Engineer: The target is the carboxypeptidase regulatory-like domain-containing protein from Candidatus Bathyarchaeota archaeon.

Target sequence: MIKIYGKVTDFEGNPIEGATVVIVSKEFEVLYQTFSDGDGKYNLNVNEGNYIALWACKDYAVKNLEYWAWNIPAYQDLEVNPRINGLEVYAINAWMPQGGLPSMQIYFRPMSLKRSREFTQRLGIGFPPSPDEIRNVSNNFSTIDIAPNLTKNEIEVIIDNQTVRVLEINKVKEAAGGNQSIYGYLIQTALPVNSKTSRNPGYSQIRIIITDRETGEKGEGCLFCKRIWEMNNWI

Starting nanobody, numbered sequentially along the chain: EVQLVESGGGLVQPGGSLTLSCAASGFTDFLGYAAWYRQAPGKKRELVAYINLGGIIMYMKSVKGRFTISRDNAKNSVYLQMNSLRAEDTAVYYCAASFAGEDREYWGQGTLVTVSS

Predicted complex (target, then binder):
Amino acid sequence: MIKIYGKVTDFEGNPIEGATVVIVSKEFEVLYQTFSDGDGKYNLNVNEGNYIALWACKDYAVKNLEYWAWNIPAYQDLEVNPRINGLEVYAINAWMPQGGLPSMQIYFRPMSLKRSREFTQRLGIGFPPSPDEIRNVSNNFSTIDIAPNLTKNEIEVIIDNQTVRVLEINKVKEAAGGNQSIYGYLIQTALPVNSKTSRNPGYSQIRIIITDRETGEKGEGCLFCKRIWEMNNWI
Amino acid sequence: EVQLVESGGGLVQPGGSLTLSCAASGFTDFLGYAAWYRQAPGKKRELVAYINLGGIIMYMKSVKGRFTISRDNAKNSVYLQMNSLRAEDTAVYYCAASFAGEDREYWGQGTLVTVSS
């Protein structure tokens, strides 16, 4: 059995009691579950393996969206510390480009609770909208505009417990089905230094922390990937 | 005031079916998320099924394929269709939901499901 453990908090370090923490399969089956305690702590004992995601949430759609950590490498005990607020950072992918500046390319999709509510209000539909409600107004928009506007000042990237510099940031459209799009972000970061000098867990952990400067909401997402210090084995 | 009322529990034989309903009242028209939890005597509470505003649906592994969560936004109701019931499904089932414009999630008082021959 492998222990997955940590602390669920807000962005001020206050513990969140009673948050649901689950490990899911690729079909979104809940394989393991627990709740955070009065100190925000949780503990899961899982079979050794790779899992598609860890999910954590409390008070969804009131003040919070969901926390996601992707590609969970449960081959040794693993600490994951969800932080939750009104932004969600999901669908994180990362890679190292061949050639050029040694760097990391990271794609993620952010979503804001407040902007999601404003979007549906402007369309005159309920929140959350049903598929029929969306279809009835689908000619009134081409973009599901619920992402925060981010600059380098609103993004913090931590790789293997080191804050890395965000080198470039691009807001991009992604097809969302039908004739609609959503916004995602493609960013380039520096690599961490000394990543091979302490522990070698067989993975790198990428954390993306974002702030919406207009709504004041914050969010975090996580991706586990092959070790950056073994760059020739990334692809 | 917001209230959630579960119904549809009862005694059923193994292999049988039940539909649980969770009706919400005293609030705005929005459901943010809804979930069914259960708790058997002497056991910890566990998430059975979950549906959120983005259409993500999650089930416990042991119930996937047998249980179906659904929601009716017009009626502000959530359902759990339970098929192929087993003795280990015996528990008090709780509806939990969040609502737009409210400052907390809400829980029902629970409905007992007993699977016994």

Analyst: Every structure and binding outcome discussed here is computed rather than measured.

Engineer: What does the first swap, L31W in the binder's CDR1, do?

Analyst: Predicted binding is essentially unchanged, so the starting sequence remains the working design. Leucine only grazes target P128, and tryptophan only grazes F127 and P128, which suggests the extra bulk finds little use here.

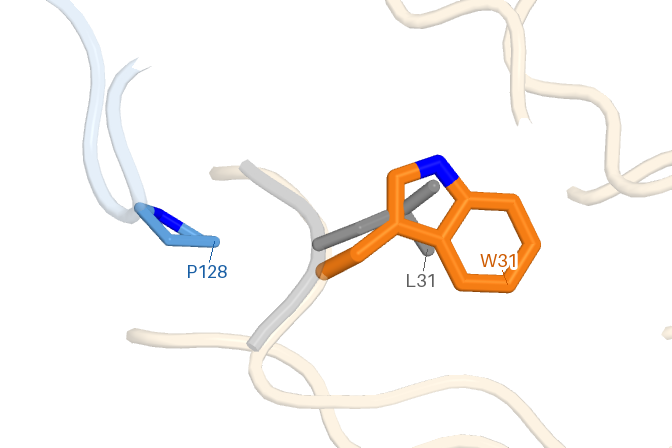
L31W beside target P128, with the old side chain in gray, the new one in orange and the target in blue. The close-ups each come from a single predicted structure, whose polar contacts are dashed; the text counts only contacts that most of the models share.

Engineer: What about Y33F in CDR1 together with M58L in CDR2?

Analyst: The pair comes out far ahead in the prediction and enters the working design. Position 33 rests against target Y60 with or without its hydroxyl. Methionine 58 lies against target V30 and W55, whereas leucine meets V24, F28 and W55. Binder Y50 and N52 also gain packing against target E66. Branched leucine may fit that hydrophobic patch better, but neither swap is tested alone.

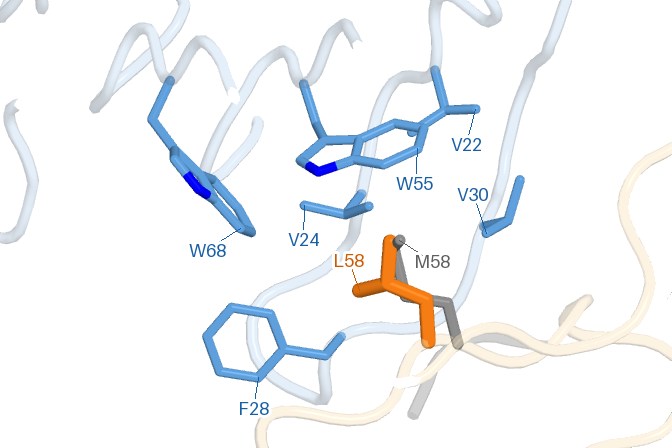
M58L among target V22, V24, F28, V30, W55 and W68.

Engineer: How do Y50F in CDR2 and R104V in CDR3 fare?

Analyst: They make a poorer predicted binder. Phenylalanine 50 still sits against target W55 and Y60 but loses tyrosine's packing and hydrogen bond with E66. Position 104 hardly reaches the target in either form. The missing hydroxyl is the likelier cause, though this round cannot separate the two.

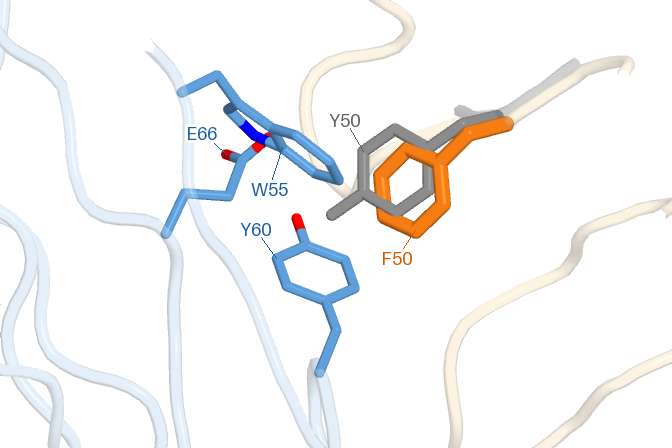
Y50F with target W55, Y60 and E66.

Engineer: And S98R in CDR3?

Analyst: Predicted binding is reduced, so serine stays. Serine hydrogen-bonds to the backbone of target Y60 and touches V62. Arginine keeps V62 but trades that bond for a salt bridge with target D59, while binder E105 loses a backbone hydrogen bond to D59. The new charge pair apparently does not repay those losses.

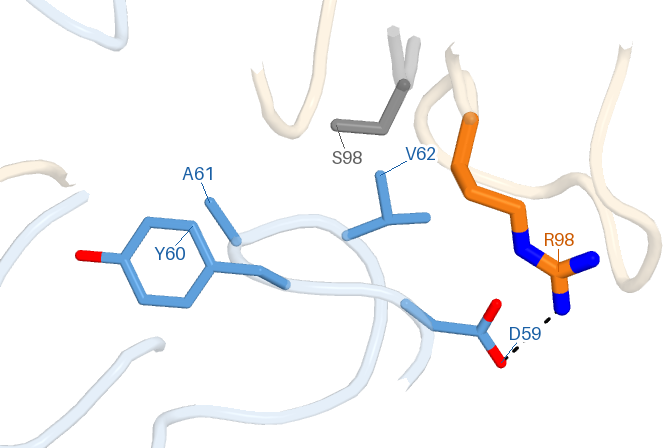
S98R near target D59, Y60, A61 and V62.

Engineer: This round combines F30R and G32L in CDR1 with I56T in CDR2. What happens?

Analyst: Predicted binding is improved, and all three are carried forward. Phenylalanine 30 merely brushes target F127. Arginine lies along G126, F127 and P128, hydrogen-bonds to the P128 backbone and forms a salt bridge with E133. Leucine 32 reaches target A61, V62 and F127, where glycine offers almost no contact. Threonine 56 gives up isoleucine's packing against target F28 and has no stable partner in this model. The CDR1 gains plausibly drive the result, but the credit belongs to the set.

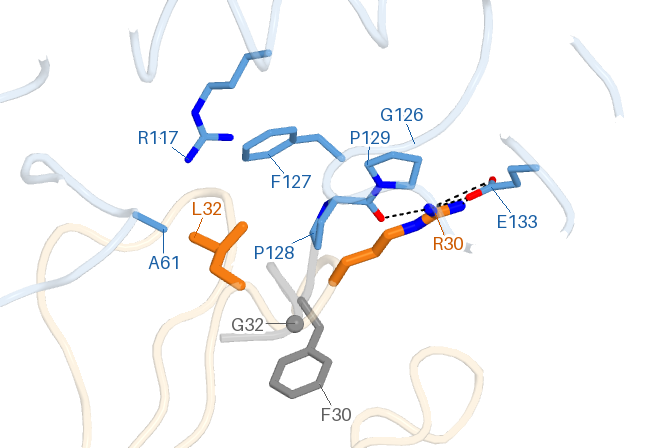
F30R and G32L with target residues including A61, G126, F127, P128 and E133.

Engineer: What comes of N52D in CDR2?

Analyst: It falls far behind in the prediction. Asparagine sits against target Y60 and E66 and hydrogen-bonds to E66. The variant cannot be placed reliably on the target, so its contacts are unknown. A reasonable inference is that aspartate removes a hydrogen-bond donor and puts a negative charge beside a glutamate.

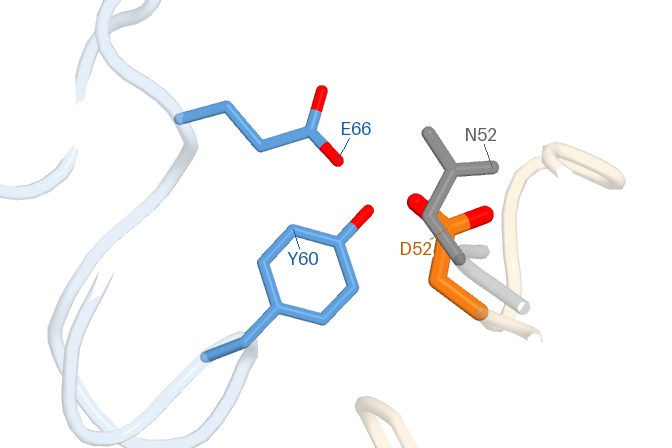
N52D laid onto the earlier design's pose, beside target Y60 and E66.

Engineer: What about Y50M on its own?

Analyst: That swap is predicted to be harmful, and tyrosine stays. Methionine keeps the contact with target W55 but cannot replace the hydrogen bond to E66. Binder E105 also loses its salt bridge with target K58, although binder L58 gains packing. As with phenylalanine, a nonpolar side chain seems an incomplete substitute.

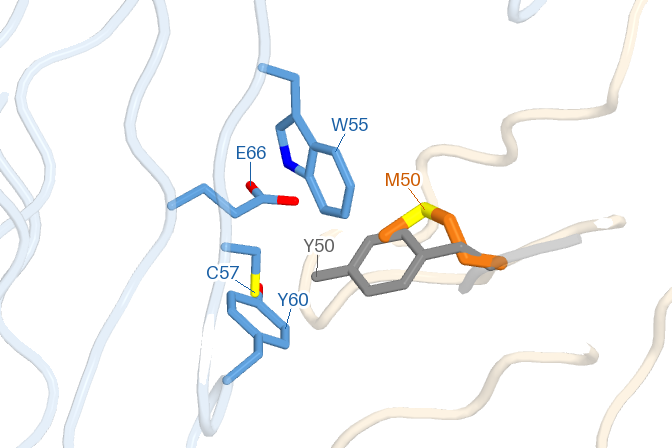
Y50M with target W55, C57, Y60 and E66.

Engineer: How does R30I do alongside R104S?

Analyst: The pair comes out behind in the prediction. Isoleucine 30 retains only packing against target P128, losing the backbone hydrogen bond and the E133 salt bridge. Position 104 stays at the fringe of target D59 and V62, and several CDR2 hydrogen bonds rearrange. The losses at 30 look most relevant, though that swap is not isolated.

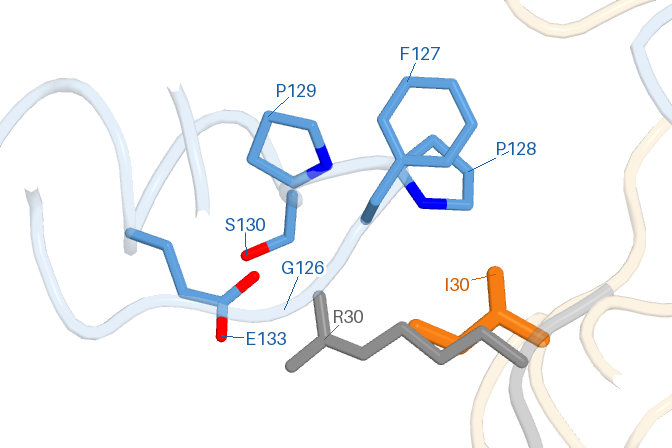
R30I beside target G126 through S130 and E133.

Engineer: What does L53S in CDR2 do?

Analyst: It gives a better predicted binder and joins the working design. Leucine touches target Y60, A61, F127 and P128 and makes a backbone hydrogen bond to Y60, while serine keeps only P128. Elsewhere, binder R30 gains a hydrogen bond to the target G126 backbone, binder L32 shifts from target F127 to P128, and binder F33 meets target D59. Binder Y37 and Y50 lose their hydrogen bonds to target T20 and E66, respectively. A smaller residue may let CDR1 settle differently, but the contacts do not clearly explain the gain.

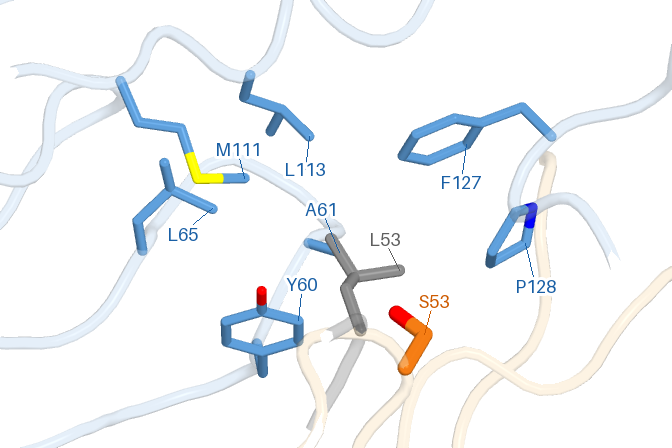
L53S with target residues including Y60, A61, F127 and P128.

Engineer: What happens with G54R and L58R in CDR2, plus D103G in CDR3?

Analyst: Together they are predicted to be very harmful, and no dependable bound structure emerges. In the working design, binder G54 and D103 only skim target Y60 and V62, while binder L58 nestles against target F28, V30 and W55. Putting a charge into that hydrophobic patch is a likely problem, though the other swaps may contribute.

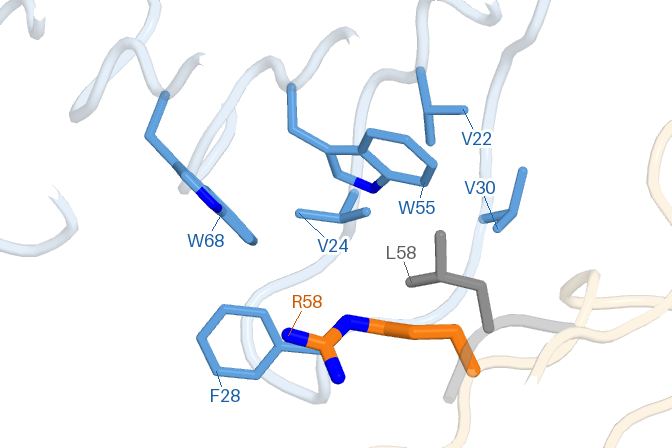
L58R with target V22, V24, F28, V30, W55 and W68.

Engineer: And R30Q alone?

Analyst: Predicted binding is reduced. Glutamine touches target P128 but loses arginine's packing against G126 and F127, its backbone hydrogen bonds and its salt bridge with E133. This single swap suggests that polarity is not enough, and that arginine's reach and charge both suit the site.

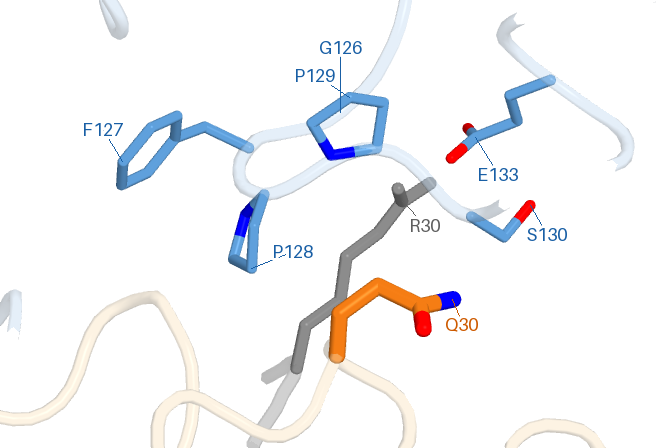
R30Q beside target G126 through S130 and E133.

Engineer: How does T56A in CDR2 fare?

Analyst: It makes a much poorer predicted binder. In the current working design, threonine hydrogen-bonds to target E66, whereas alanine finds no lasting partner. Binder R30 also loses its bond to the target G126 backbone. The threonine hydroxyl may matter especially now that binder Y50 no longer bonds to E66.

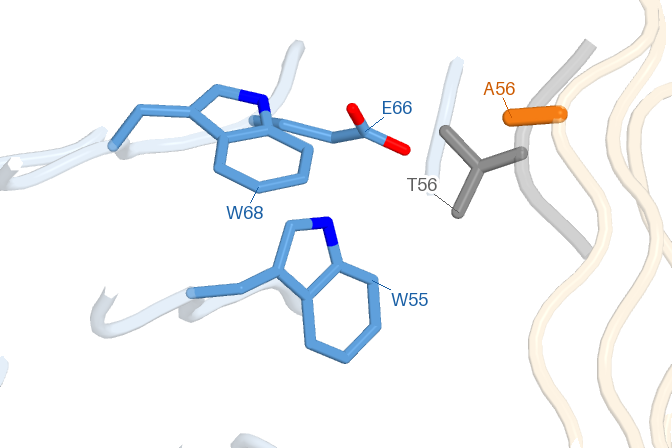
T56A near target W55, E66 and W68.

Engineer: What about G54F with T56R?

Analyst: They come out behind in the prediction. Where glycine scarcely reaches target Y60, phenylalanine meets M111, S116 and F127. Arginine replaces threonine's hydrogen bond with salt bridges to target E66 and E88 and leans on W68. However, binder R30, L32 and F33 lose the contacts they gain with L53S. That CDR1 shift may outweigh the additions, but neither swap can be singled out.

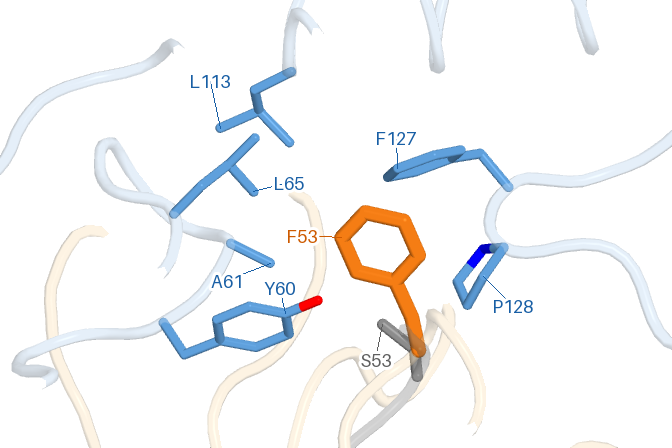
For comparison at the neighbouring position, S53F with target Y60, A61, L65, L113, F127 and P128.



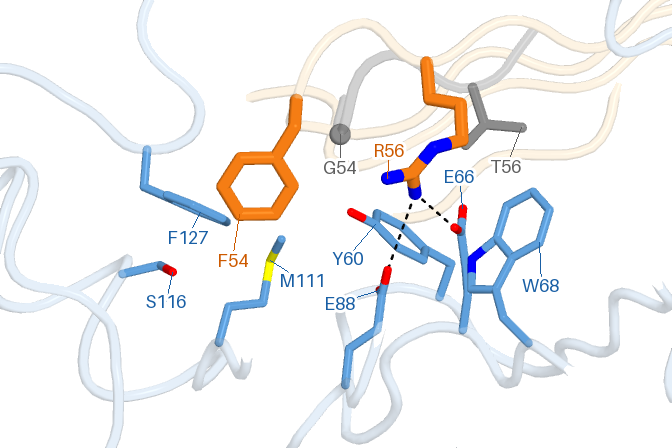
G54F and T56R with target Y60, E66, W68, E88, M111, S116 and F127.

Engineer: And Y50M and S53F in CDR2, with A100V in CDR3?

Analyst: Predicted binding is sharply reduced. Methionine 50 keeps target W55, valine 100 closes on F127, and phenylalanine 53 extends beyond P128 to Y60, A61, L65, L113 and F127. Yet binder T56 loses its bond to target E66, and binder F33 leaves target D59. Bulk at 53 may displace these neighbours, though Y50M is already unfavorable alone in an earlier design.

Engineer: What do L31I, N52T and S53T do together?

Analyst: The combination is predicted to be harmful. Position 31 remains marginal, and threonine 53 touches target P128 as serine does. Threonine 52 keeps target Y60 but lacks asparagine's hydrogen bond to E66, and binder F33 loses target D59. The missing bond is a plausible cause, although it is not isolated.

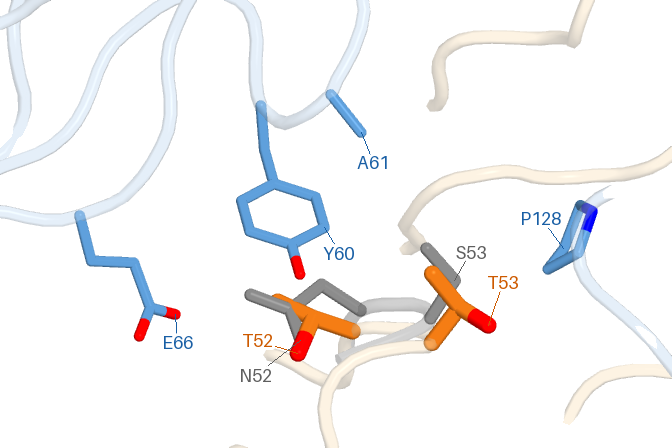
N52T and S53T with target Y60, A61, E66 and P128.

Engineer: Which design is best overall?

Analyst: The one carrying F30R, G32L, Y33F, L53S, I56T and M58L, which comes out far ahead of the start and has a confidently predicted interface.

Final sequence: EVQLVESGGGLVQPGGSLTLSCAASGFTDRLLFAAWYRQAPGKKRELVAYINSGGTILYMKSVKGRFTISRDNAKNSVYLQMNSLRAEDTAVYYCAASFAGEDREYWGQGTLVTVSS

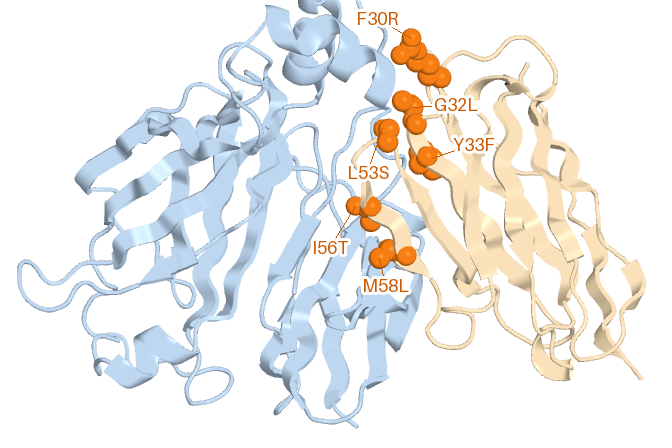
The final complex, with the target in pale blue, the binder in pale orange and the changed side chains as orange spheres.

Engineer: What does this target want from a binder?

Analyst: The predictions favor arginine at binder position 30, reaching the target's G126 to P128 loop and E133. They favor hydrophobic packing by binder L32 and F33 around target Y60 to V62, and by binder L58 against target F28, V30 and W55. Near target E66 they prefer neutral hydrogen-bond donors, with asparagine at 52, threonine at 56 and tyrosine at 50, alongside a small serine at 53. Binder L47, Y59 and K61 add backbone hydrogen bonds, though these positions are untested. The predictions argue against a negative charge at 52, removing the hydroxyl at 50 or 56, arginine at 98 and, less certainly, charge at 58 or bulk at 53 and 54.